Designing a minibinder for an Actinomyces pyridoxamine 5'-phosphate oxidase family protein

Target sequence: MTIPSAITPGTIDVESVLPTVPTLLGPGRRVLLTTVGPDGAPHTQPVLMLADAENRCGYASLLTKATSSKVAHVRSHSRVTLAGSTPQPCWGRFSIEAKARVVEVPQALGGPSVVRIEFELLSARVWVIYSSAPRDNEVFEIPVA

Starting binder sequence: MPSVDEILERLERFEAEQLEEVRSDDPDLEFVLRMQVESRFNFAYIRILAAAGDLAEAERILEGVERELPEILKARREDWDRD

Folding the sequences together gives this model.
């Protein structure tokens, strides 16, 4: 079942179309990662998600070059935010607070040139956007696990 | 309407093609791309749906994967070059 690009009030139960964390952060999802640099400045960049290595509820991960700035940022400050647009049928935005850590992965070559950033999810919020009337967005807390 | 066997053969052929497409002279990139293909839970979901006889939904999900996965791999390659 497909909902129009925006939710029309009174046509469906909004809570029945709220996304789950696996639909927000599943493999192949492109989301925005915000990390904090050593100077305290926030840095936001798009990332491609991968599944948790052990498929645990409340966890997510990605793979990246060990030399990437986001890796250095996570090593210096573990709190991060993942954000983006919700997938259909929900029309909205999400923000997920997480504790990140860098995990080395087995390599075919010597030395660690690829790492995993593992996210322990702390909270998740969804803002639902209504299309048909001037009204406030609704905010929902959704389970991380 | 496709049979269970036709859906599974189409899926297996697509998966094999994608695993061939992820080959690279850079073994780290190849590893990351292979993980992107192998972590795609939709392959397992399609098999479950087909085994349960929900062939229309299995085919719909498979068509989505066939459209989306090549774009995801392309994006990964582009991000890799810029990382």
């Amino acid at each position: 079942m497909t909902i129009p690009s925006a939710i029309t009030p009174g046509t469906i139960d909004v809570e029945s179309v709220l996304p789950t964390v696996p639909t927000l952060l599943g493999p192949g999802r492109r989301v925005l990662l915000t990390t904090v640099g050593p100077d305290g400045a926030p840095h936001t960049q798009p990332v491609l998600m991968l599944a948790d290595a052990e498929n645990r509820c409340g966890y997510a991960s990605l793979l990246t070059k060990a030399t990437s700035s986001k890796v250095a940022h996570v090593r210096s400050h573990s709190r991060v935010t993942l954000a983006g647009s919700t997938p259909q049928p929900c029309w909205g935005r999400f923000s997920i607070e997480a504790k990140a850590r860098v995990v080395e992965v087995p390599q075919a070559l010597g030395g660690p040139s690829v790492v995993r950033i593992e996210f322990e999810l702390l909270s998740a919020r969804v803002w639902v956007i209504y299309s048909s009337a001037p009204r406030d967005n609704e905010v929902f807390e959704i389970p991380v696990a | 309407m496709p049979s269970v066997d036709e859906i599974l053969e189409r899926l297996e052929r697509f998966e094999a093609e994608q695993l061939e497409e992820v080959r690279s002279d850079d073994p780290d990139l190849e590893f990351v791309l292979r993980m992107q293909v192998e972590s795609r839970f939709n392959f397992a979901y399609i098999r479950i749906l087909a085994a349960a006889g929900d062939l229309a939904e299995a085919e719909r999900i498979l068509e989505g994967v066939e459209r989306e996965l090549p774009e995801i791999l392309k994006a990964r390659r582009e991000d890799w070059d810029r990382d």

Nothing here was measured: all structures and effects on binding are computed predictions.

1. In the binder's second helix, Asp28 hydrogen-bonds to target Ser113 and touches Val114, while Arg40 bonds to the backbone of target Pro27. In the third helix, Ile72 rests on target Gly28. Do Asp28Met, Arg40Met and Ile72Val compromise predicted binding relative to the starting design? Yes, severely. The mutant has no reliable placement, so the starting design remains the current lead. Losing the polar side chains may matter, but the replacements cannot be judged separately.

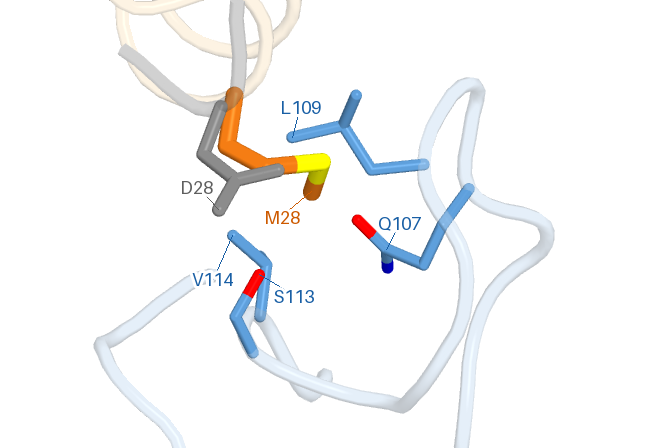
Asp28Met overlaid on the earlier pose near target Leu109, Ser113 and Val114, with the old side chain gray, the new one orange and target residues blue. These views use one predicted model apiece and draw its polar contacts as dashes; some don't hold up in repeat predictions, and the text doesn't count them.

2. Binder Met35, in the second helix, lies against target Leu63. Can you tell whether Met35Leu improves or worsens predicted binding? It worsens it, and is dropped. The binder's position becomes uncertain. Both residues are hydrophobic, so branched leucine may simply fit less well than flexible methionine.

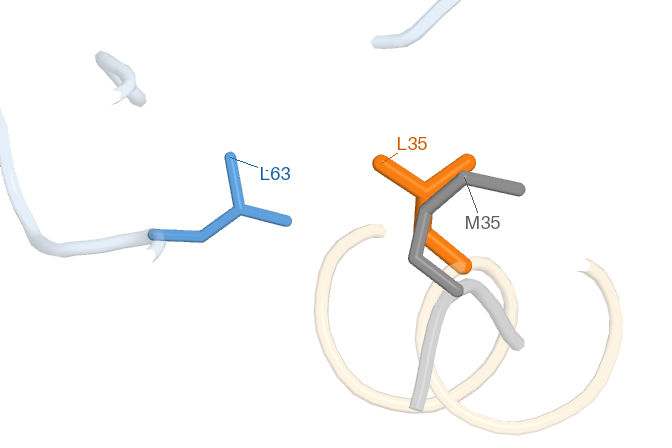
Met35Leu beside target Leu63.

3. Binder Trp80, late in the third helix, leans on target Lys65 and makes a backbone hydrogen bond with it. Should we expect tighter or looser binding after Trp80Gln? Much looser, so tryptophan stays. No dependable pose emerges, probably because glutamine lacks the broad ring that covers the lysine's hydrocarbon stem.

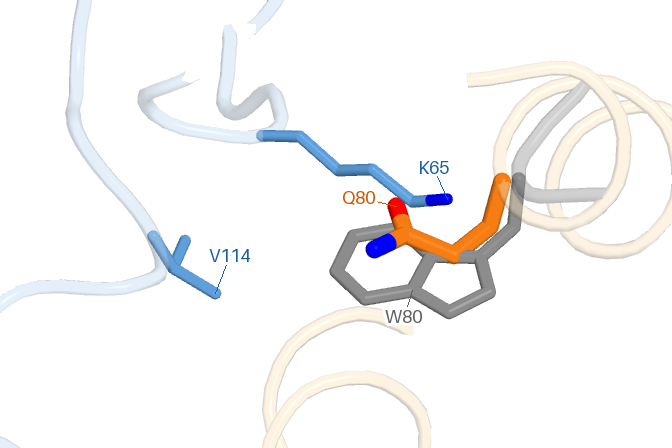
Trp80Gln overlaid on the earlier pose, with target Lys65 and Val114.

4. The binder's terminal Asp83 bonds to target Thr64 and Lys65 and forms a salt bridge with Lys70. Met35 touches target Leu63, and Arg40 bonds to target Pro27. Do Met35Ile, Arg40Glu and Asp83Ser compromise predicted binding? Yes, badly, and none is kept. The complex is unresolved. Branching at 35, a reversed charge at 40 and a lost charge at 83 could each contribute.

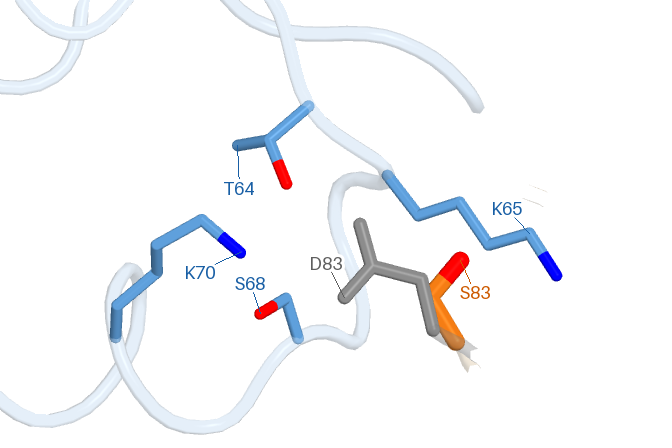
Asp83Ser overlaid on the earlier pose, with target Thr64, Lys65, Ser68 and Lys70.

5. Binder Gln36, Arg40 and Arg76 bond to the target backbone at Met49, Pro27 and Leu63 respectively, and Arg76 also touches Leu48. Do Gln36Met, Arg40Lys and Arg76Ile improve or worsen predicted binding? They improve it greatly, giving a new lead. Met36 lies across target Pro27, Gly28 and Leu50, Lys40 keeps the bond to Pro27 and presses against it, and Ile76 stays on Leu48. Binder Ser39 gains contact with target Pro27 and a bond to the Ala51 backbone, and Phe43 reaches target Pro22, though Asp83 loses its salt bridge. Better coverage of a hydrophobic surface plausibly explains the combined gain.

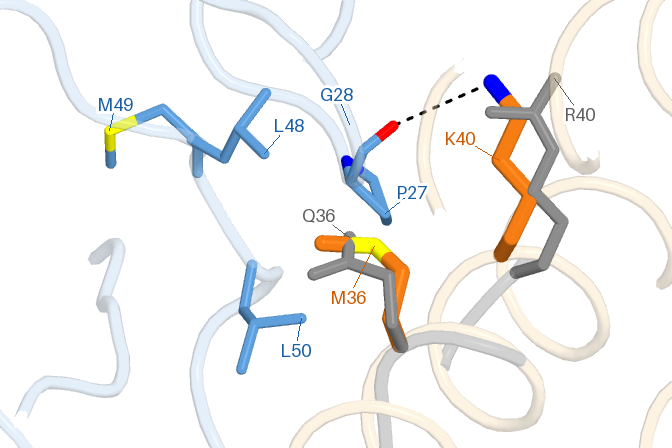
Gln36Met and Arg40Lys with target Pro27, Gly28, Leu48, Met49 and Leu50.

6. In the current lead, Phe31 of the second helix touches target Leu63 and Val105. Is modelled binding tighter or looser after Phe31Tyr? Tighter, and the replacement is carried forward. Tyrosine keeps those contacts and adds target Val114. No new hydrogen bond appears, so its longer reach may be what helps.

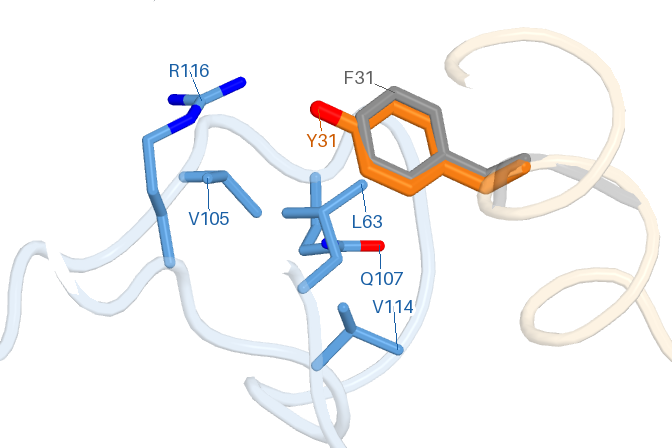
Phe31Tyr with target Leu63, Val105 and Val114.

7. Binder Val22, in the first helix, has no lasting target contact. Met36 covers target Pro27, Gly28 and Leu50, and Phe43 touches target Pro22 and Pro27. Do Val22Thr, Met36Tyr and Phe43Tyr compromise predicted binding? No, they improve it, and all join the lead. Tyr36 lies on target Leu48, Met49 and Leu50 and bonds to the backbone of Leu48 and Leu63. Tyr43 stays on Pro27 and bonds to the Pro22 backbone, while Thr22 remains out of contact. The tyrosines likely help by combining a ring for packing with a hydroxyl for bonding, though neither is tested alone.

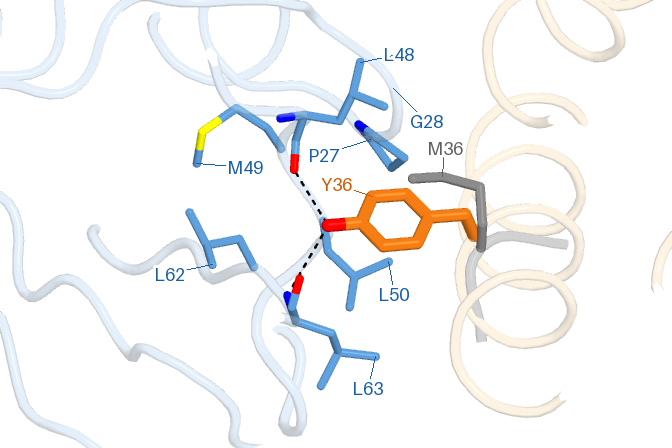
Met36Tyr with target Leu48, Met49, Leu50 and Leu63.

8. Binder Met35 touches target Leu63, whereas Val4 in the first helix and Gly64 in the third have no regular target partner. Can you tell whether Val4Ala, Met35Glu and Gly64Glu improve or worsen predicted binding? Neither; they look about neutral, and the lead is unchanged. Glu35 still touches Leu63 and forms a salt bridge with target Arg116, while the other two stay out of contact. The new charge pair may only repay the cost of taking glutamate out of water.

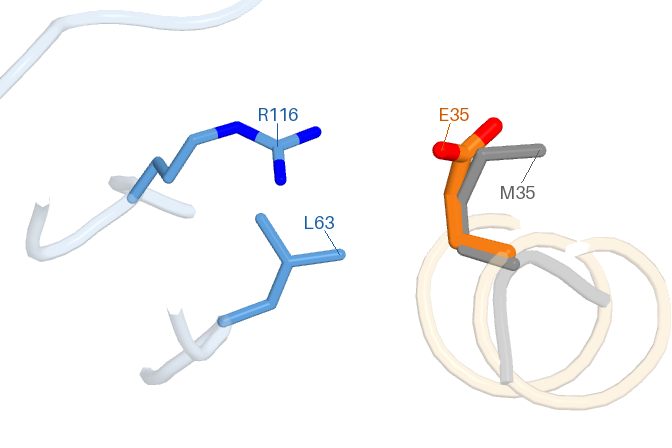
Met35Glu with target Leu63 and Arg116.

9. Binder Tyr36 covers target Leu48, Met49 and Leu50 and bonds to the backbone of Leu48 and Leu63. Should we expect tighter or looser binding after Tyr36Arg? Far looser, so tyrosine stays. The mutant cannot be placed with confidence. Arginine can donate hydrogen bonds, but its charge probably suits this hydrophobic patch poorly.

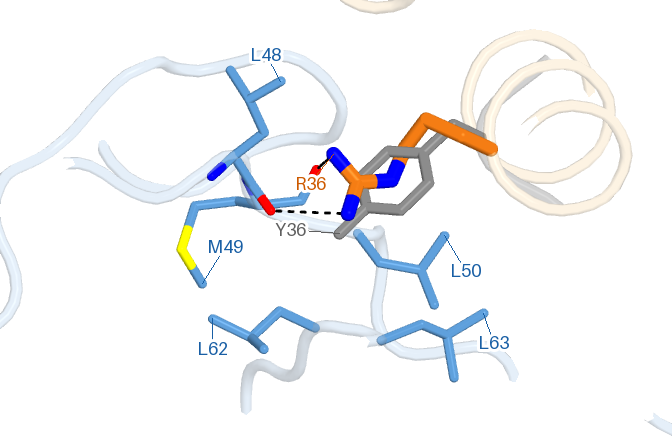
Tyr36Arg with target Leu48, Met49, Leu50 and Leu63.

10. In the binder's third helix, Ile72 rests on target Gly28, while Asp81 and Arg82 make no sustained target contact. Do Ile72Val, Asp81Lys and Arg82Asn compromise predicted binding? No, they improve it, and this mutant becomes the lead. Val72 still touches Gly28, and Lys81 and Asn82 remain free. Binder Asp83 gains a bond to target Ser68 and a backbone bond with Lys65, while Tyr31 slips off target Val114 and Lys40 packs less against Pro27. The changes next to Asp83 may settle the binder's tail, but their share is unknown.

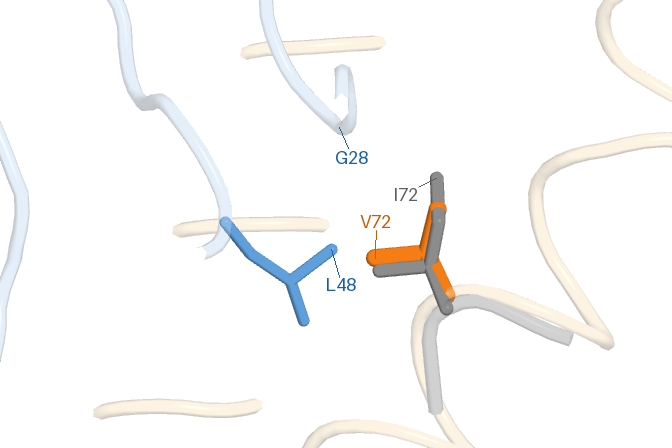
Ile72Val with target Gly28 and Leu48.

11. Binder Tyr31 now touches target Val105, Val32 sits against target Leu63 and Val114, and Trp80 leans on target Lys65. Do Tyr31Phe, Val32Tyr and Trp80Phe improve or worsen predicted binding? They worsen it sharply and are discarded. No trustworthy arrangement is found. Reversing the earlier gain at 31, crowding the site at 32 and shrinking the ring at 80 are all possible causes.

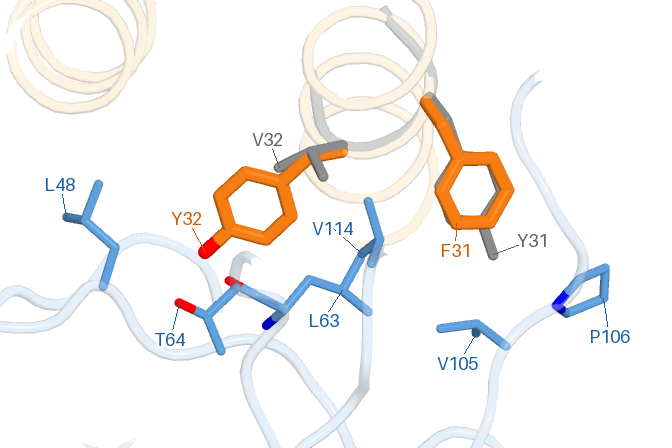
Tyr31Phe and Val32Tyr overlaid on the earlier pose, with target Leu63, Val105 and Val114.

12. Binder Tyr43 engages target Pro22 and Pro27. Asp79 pairs with target Arg30, and Asp83 with target Lys70, besides bonding to Thr64, Lys65 and Ser68. Is modelled binding tighter or looser after Tyr43Pro, Asp79Ser and Asp83Asn? Much looser, so the lead stands. How this mutant docks is unclear. It lacks the charges for those salt bridges, and proline may distort the second helix.

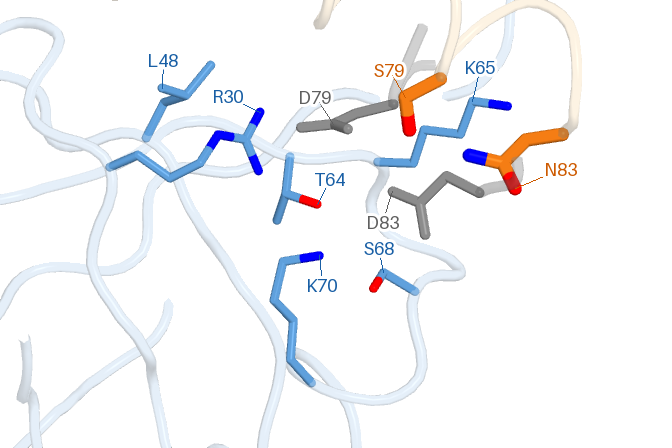
Asp83Asn and Asp79Ser overlaid on the earlier pose, with target Arg30, Thr64, Lys65, Ser68 and Lys70.

13. Binder Tyr36 bonds to the backbone of target Leu48 and Leu63, Ala75 grazes target Arg30 and Leu48, and Asp83 engages target Thr64, Lys65, Ser68 and Lys70. Do Tyr36Phe, Ala75Ile and Asp83Glu compromise predicted binding? Yes, heavily, and none is retained. Phe36 still covers Leu48, Met49 and Leu50 but loses the backbone bonds and its contact with Leu63. Ile75 only brushes Arg30. Glu83 holds Lys65 and Lys70 but releases Thr64 and Ser68. The missing hydrogen bonds at either site probably contribute.

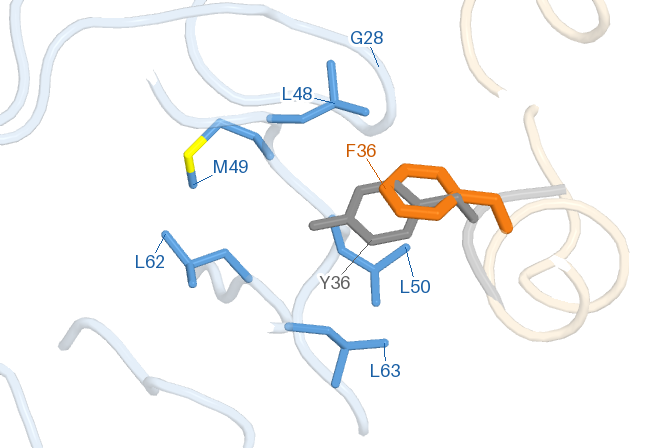
Tyr36Phe with target Leu48, Met49, Leu50 and Leu63.

14. Binder Asp28 touches target Val114, while Glu9 and Glu21 in the first helix have no stable target contact. Can you tell whether Glu9Ala, Glu21Ala and Asp28Gly improve or worsen predicted binding? They worsen it and are set aside. The alanines make no contact, and Gly28 of the binder only skims target Gly110, Ser113 and Val114, although Tyr31 gains target Leu63. Glycine may cost both packing and helix stability.

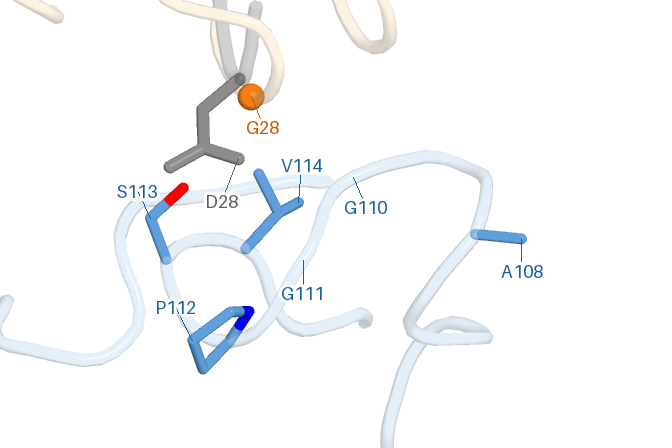
Asp28Gly with target Gly110, Ser113 and Val114.

15. Binder Met35 still lies against target Leu63. Should we expect tighter or looser binding after Met35Phe? Far looser, so methionine stays. The ring touches target Leu50 as well as Leu63, but binder Tyr36 loses target Met49, and Ser39 loses both Leu50 and its bond to Ala51. The added bulk seems to displace its neighbours. With leucine also unfavourable and glutamate tolerated, this suggests a preference for unbranched, flexible chains.

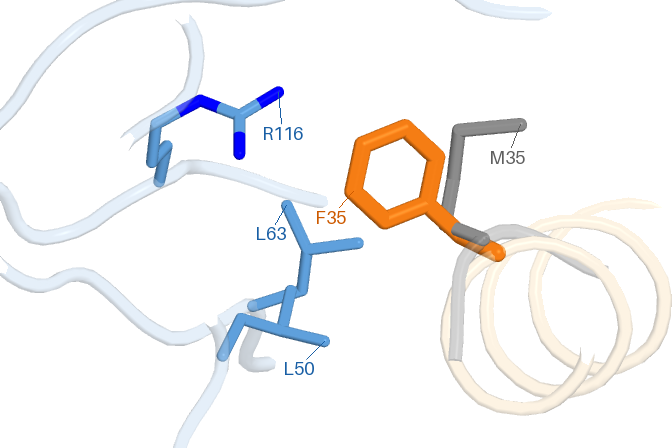
Met35Phe with target Leu50, Leu63 and Arg116.

16. Binder Tyr36 covers target Leu48 to Leu50 and Leu63, Tyr43 engages target Pro22 and Pro27, and Ile76 touches target Leu48. Do Tyr36Glu, Tyr43Ile and Ile76Tyr compromise predicted binding? Yes, greatly, and the lead is unchanged. No convincing pose results. Both original rings and their hydroxyls are gone, a charge faces the hydrophobic patch, and Tyr76 may be too bulky.

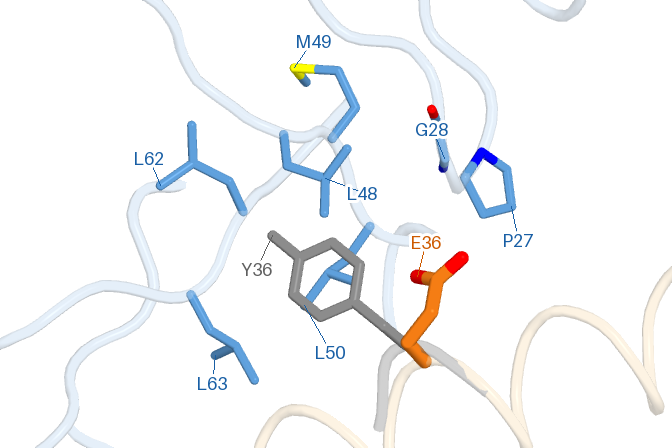
Tyr36Glu with target Leu48, Met49, Leu50 and Leu63.

17. Binder Asp28 touches target Val114, Lys40 bonds to the backbone of target Pro27, and Val72 rests on target Gly28. Do Asp28Leu, Lys40Ser and Val72Leu improve or worsen predicted binding? They worsen it markedly and are dropped. Leu28 only grazes Ser113 and Val114, and Ser40 hardly reaches Pro27. Leu72 adds target Leu48, but binder Ile76 loses it, Val32 leaves target Leu63, and Asp83 releases target Ser68. Serine appears too short, and Leu72 may crowd Ile76.

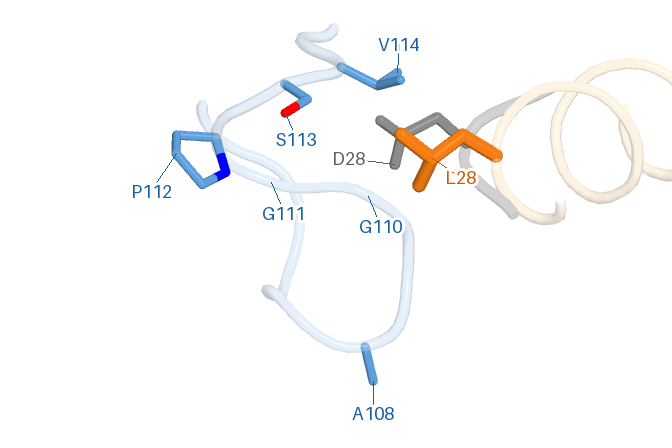
Asp28Leu with target Ser113 and Val114.

18. Binder Tyr43 engages target Pro22 and Pro27, Ala75 brushes target Arg30 and Leu48, and Ile76 touches Leu48. Is modelled binding tighter or looser after Tyr43Pro, Ala75Pro and Ile76Arg? Much looser, and none is kept. Pro43 loses the target, and Pro75 only skims Arg30. Arg76 touches Leu48 and bonds to the Leu63 backbone, while binder Tyr36 loses Leu63 and Ser39 its bond to target Ala51. Added contacts from Lys40 to target Pro27 and from Asp83 to target Lys65 do not compensate. The prolines may strain their helices, and Arg76 may compete with Tyr36.

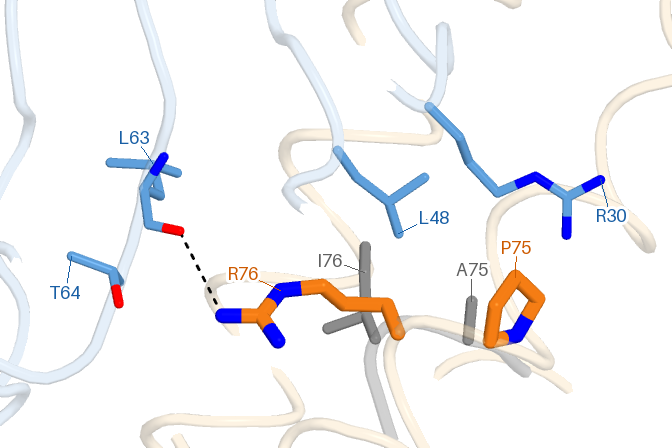
Ile76Arg and Ala75Pro with target Arg30, Leu48, Leu63 and Thr64.

The best design is mutant 10, which has a confidently modelled interface and is predicted to bind far better than the start. It carries Val22Thr, Phe31Tyr, Gln36Tyr, Arg40Lys, Phe43Tyr, Ile72Val, Arg76Ile, Asp81Lys and Arg82Asn.

Its sequence: MPSVDEILERLERFEAEQLEETRSDDPDLEYVLRMYVESKFNYAYIRILAAAGDLAEAERILEGVERELPEVLKAIREDWKND

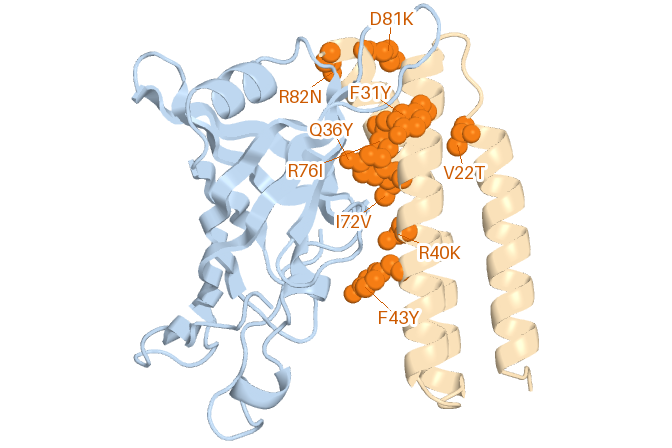
The whole final complex, with the target pale blue, the binder pale orange and side chains that differ from the start as orange spheres.

The predictions favor a binder whose second helix covers the target's hydrophobic strands and bonds to exposed backbone. That means tyrosine at binder position 36 over target Leu48 to Leu50 and Leu63, tyrosine at 31 against target Val105, and a slim, flexible chain at 35. Along the same helix, they favor Asp28 and Val32 by target Val114, a small Ser39 by target Ala51, and a long hydrogen-bond donor at 40 and tyrosine at 43 by target Pro27.

In the third helix and tail, they favor compact hydrophobic residues at 72 and 76 against target Gly28 and Leu48, tryptophan at 80 on target Lys65, and aspartates at 79 and 83 facing target Arg30 and Lys70. Single replacements support the choices at 31, 35, 36 and 80, while the rest depend on contacts or combined changes. The predictions argue against arginine at 36, leucine or phenylalanine at 35 and glutamine at 80, and, less directly, against prolines in the contacting helices or removing the acidic side chains near the binder's end.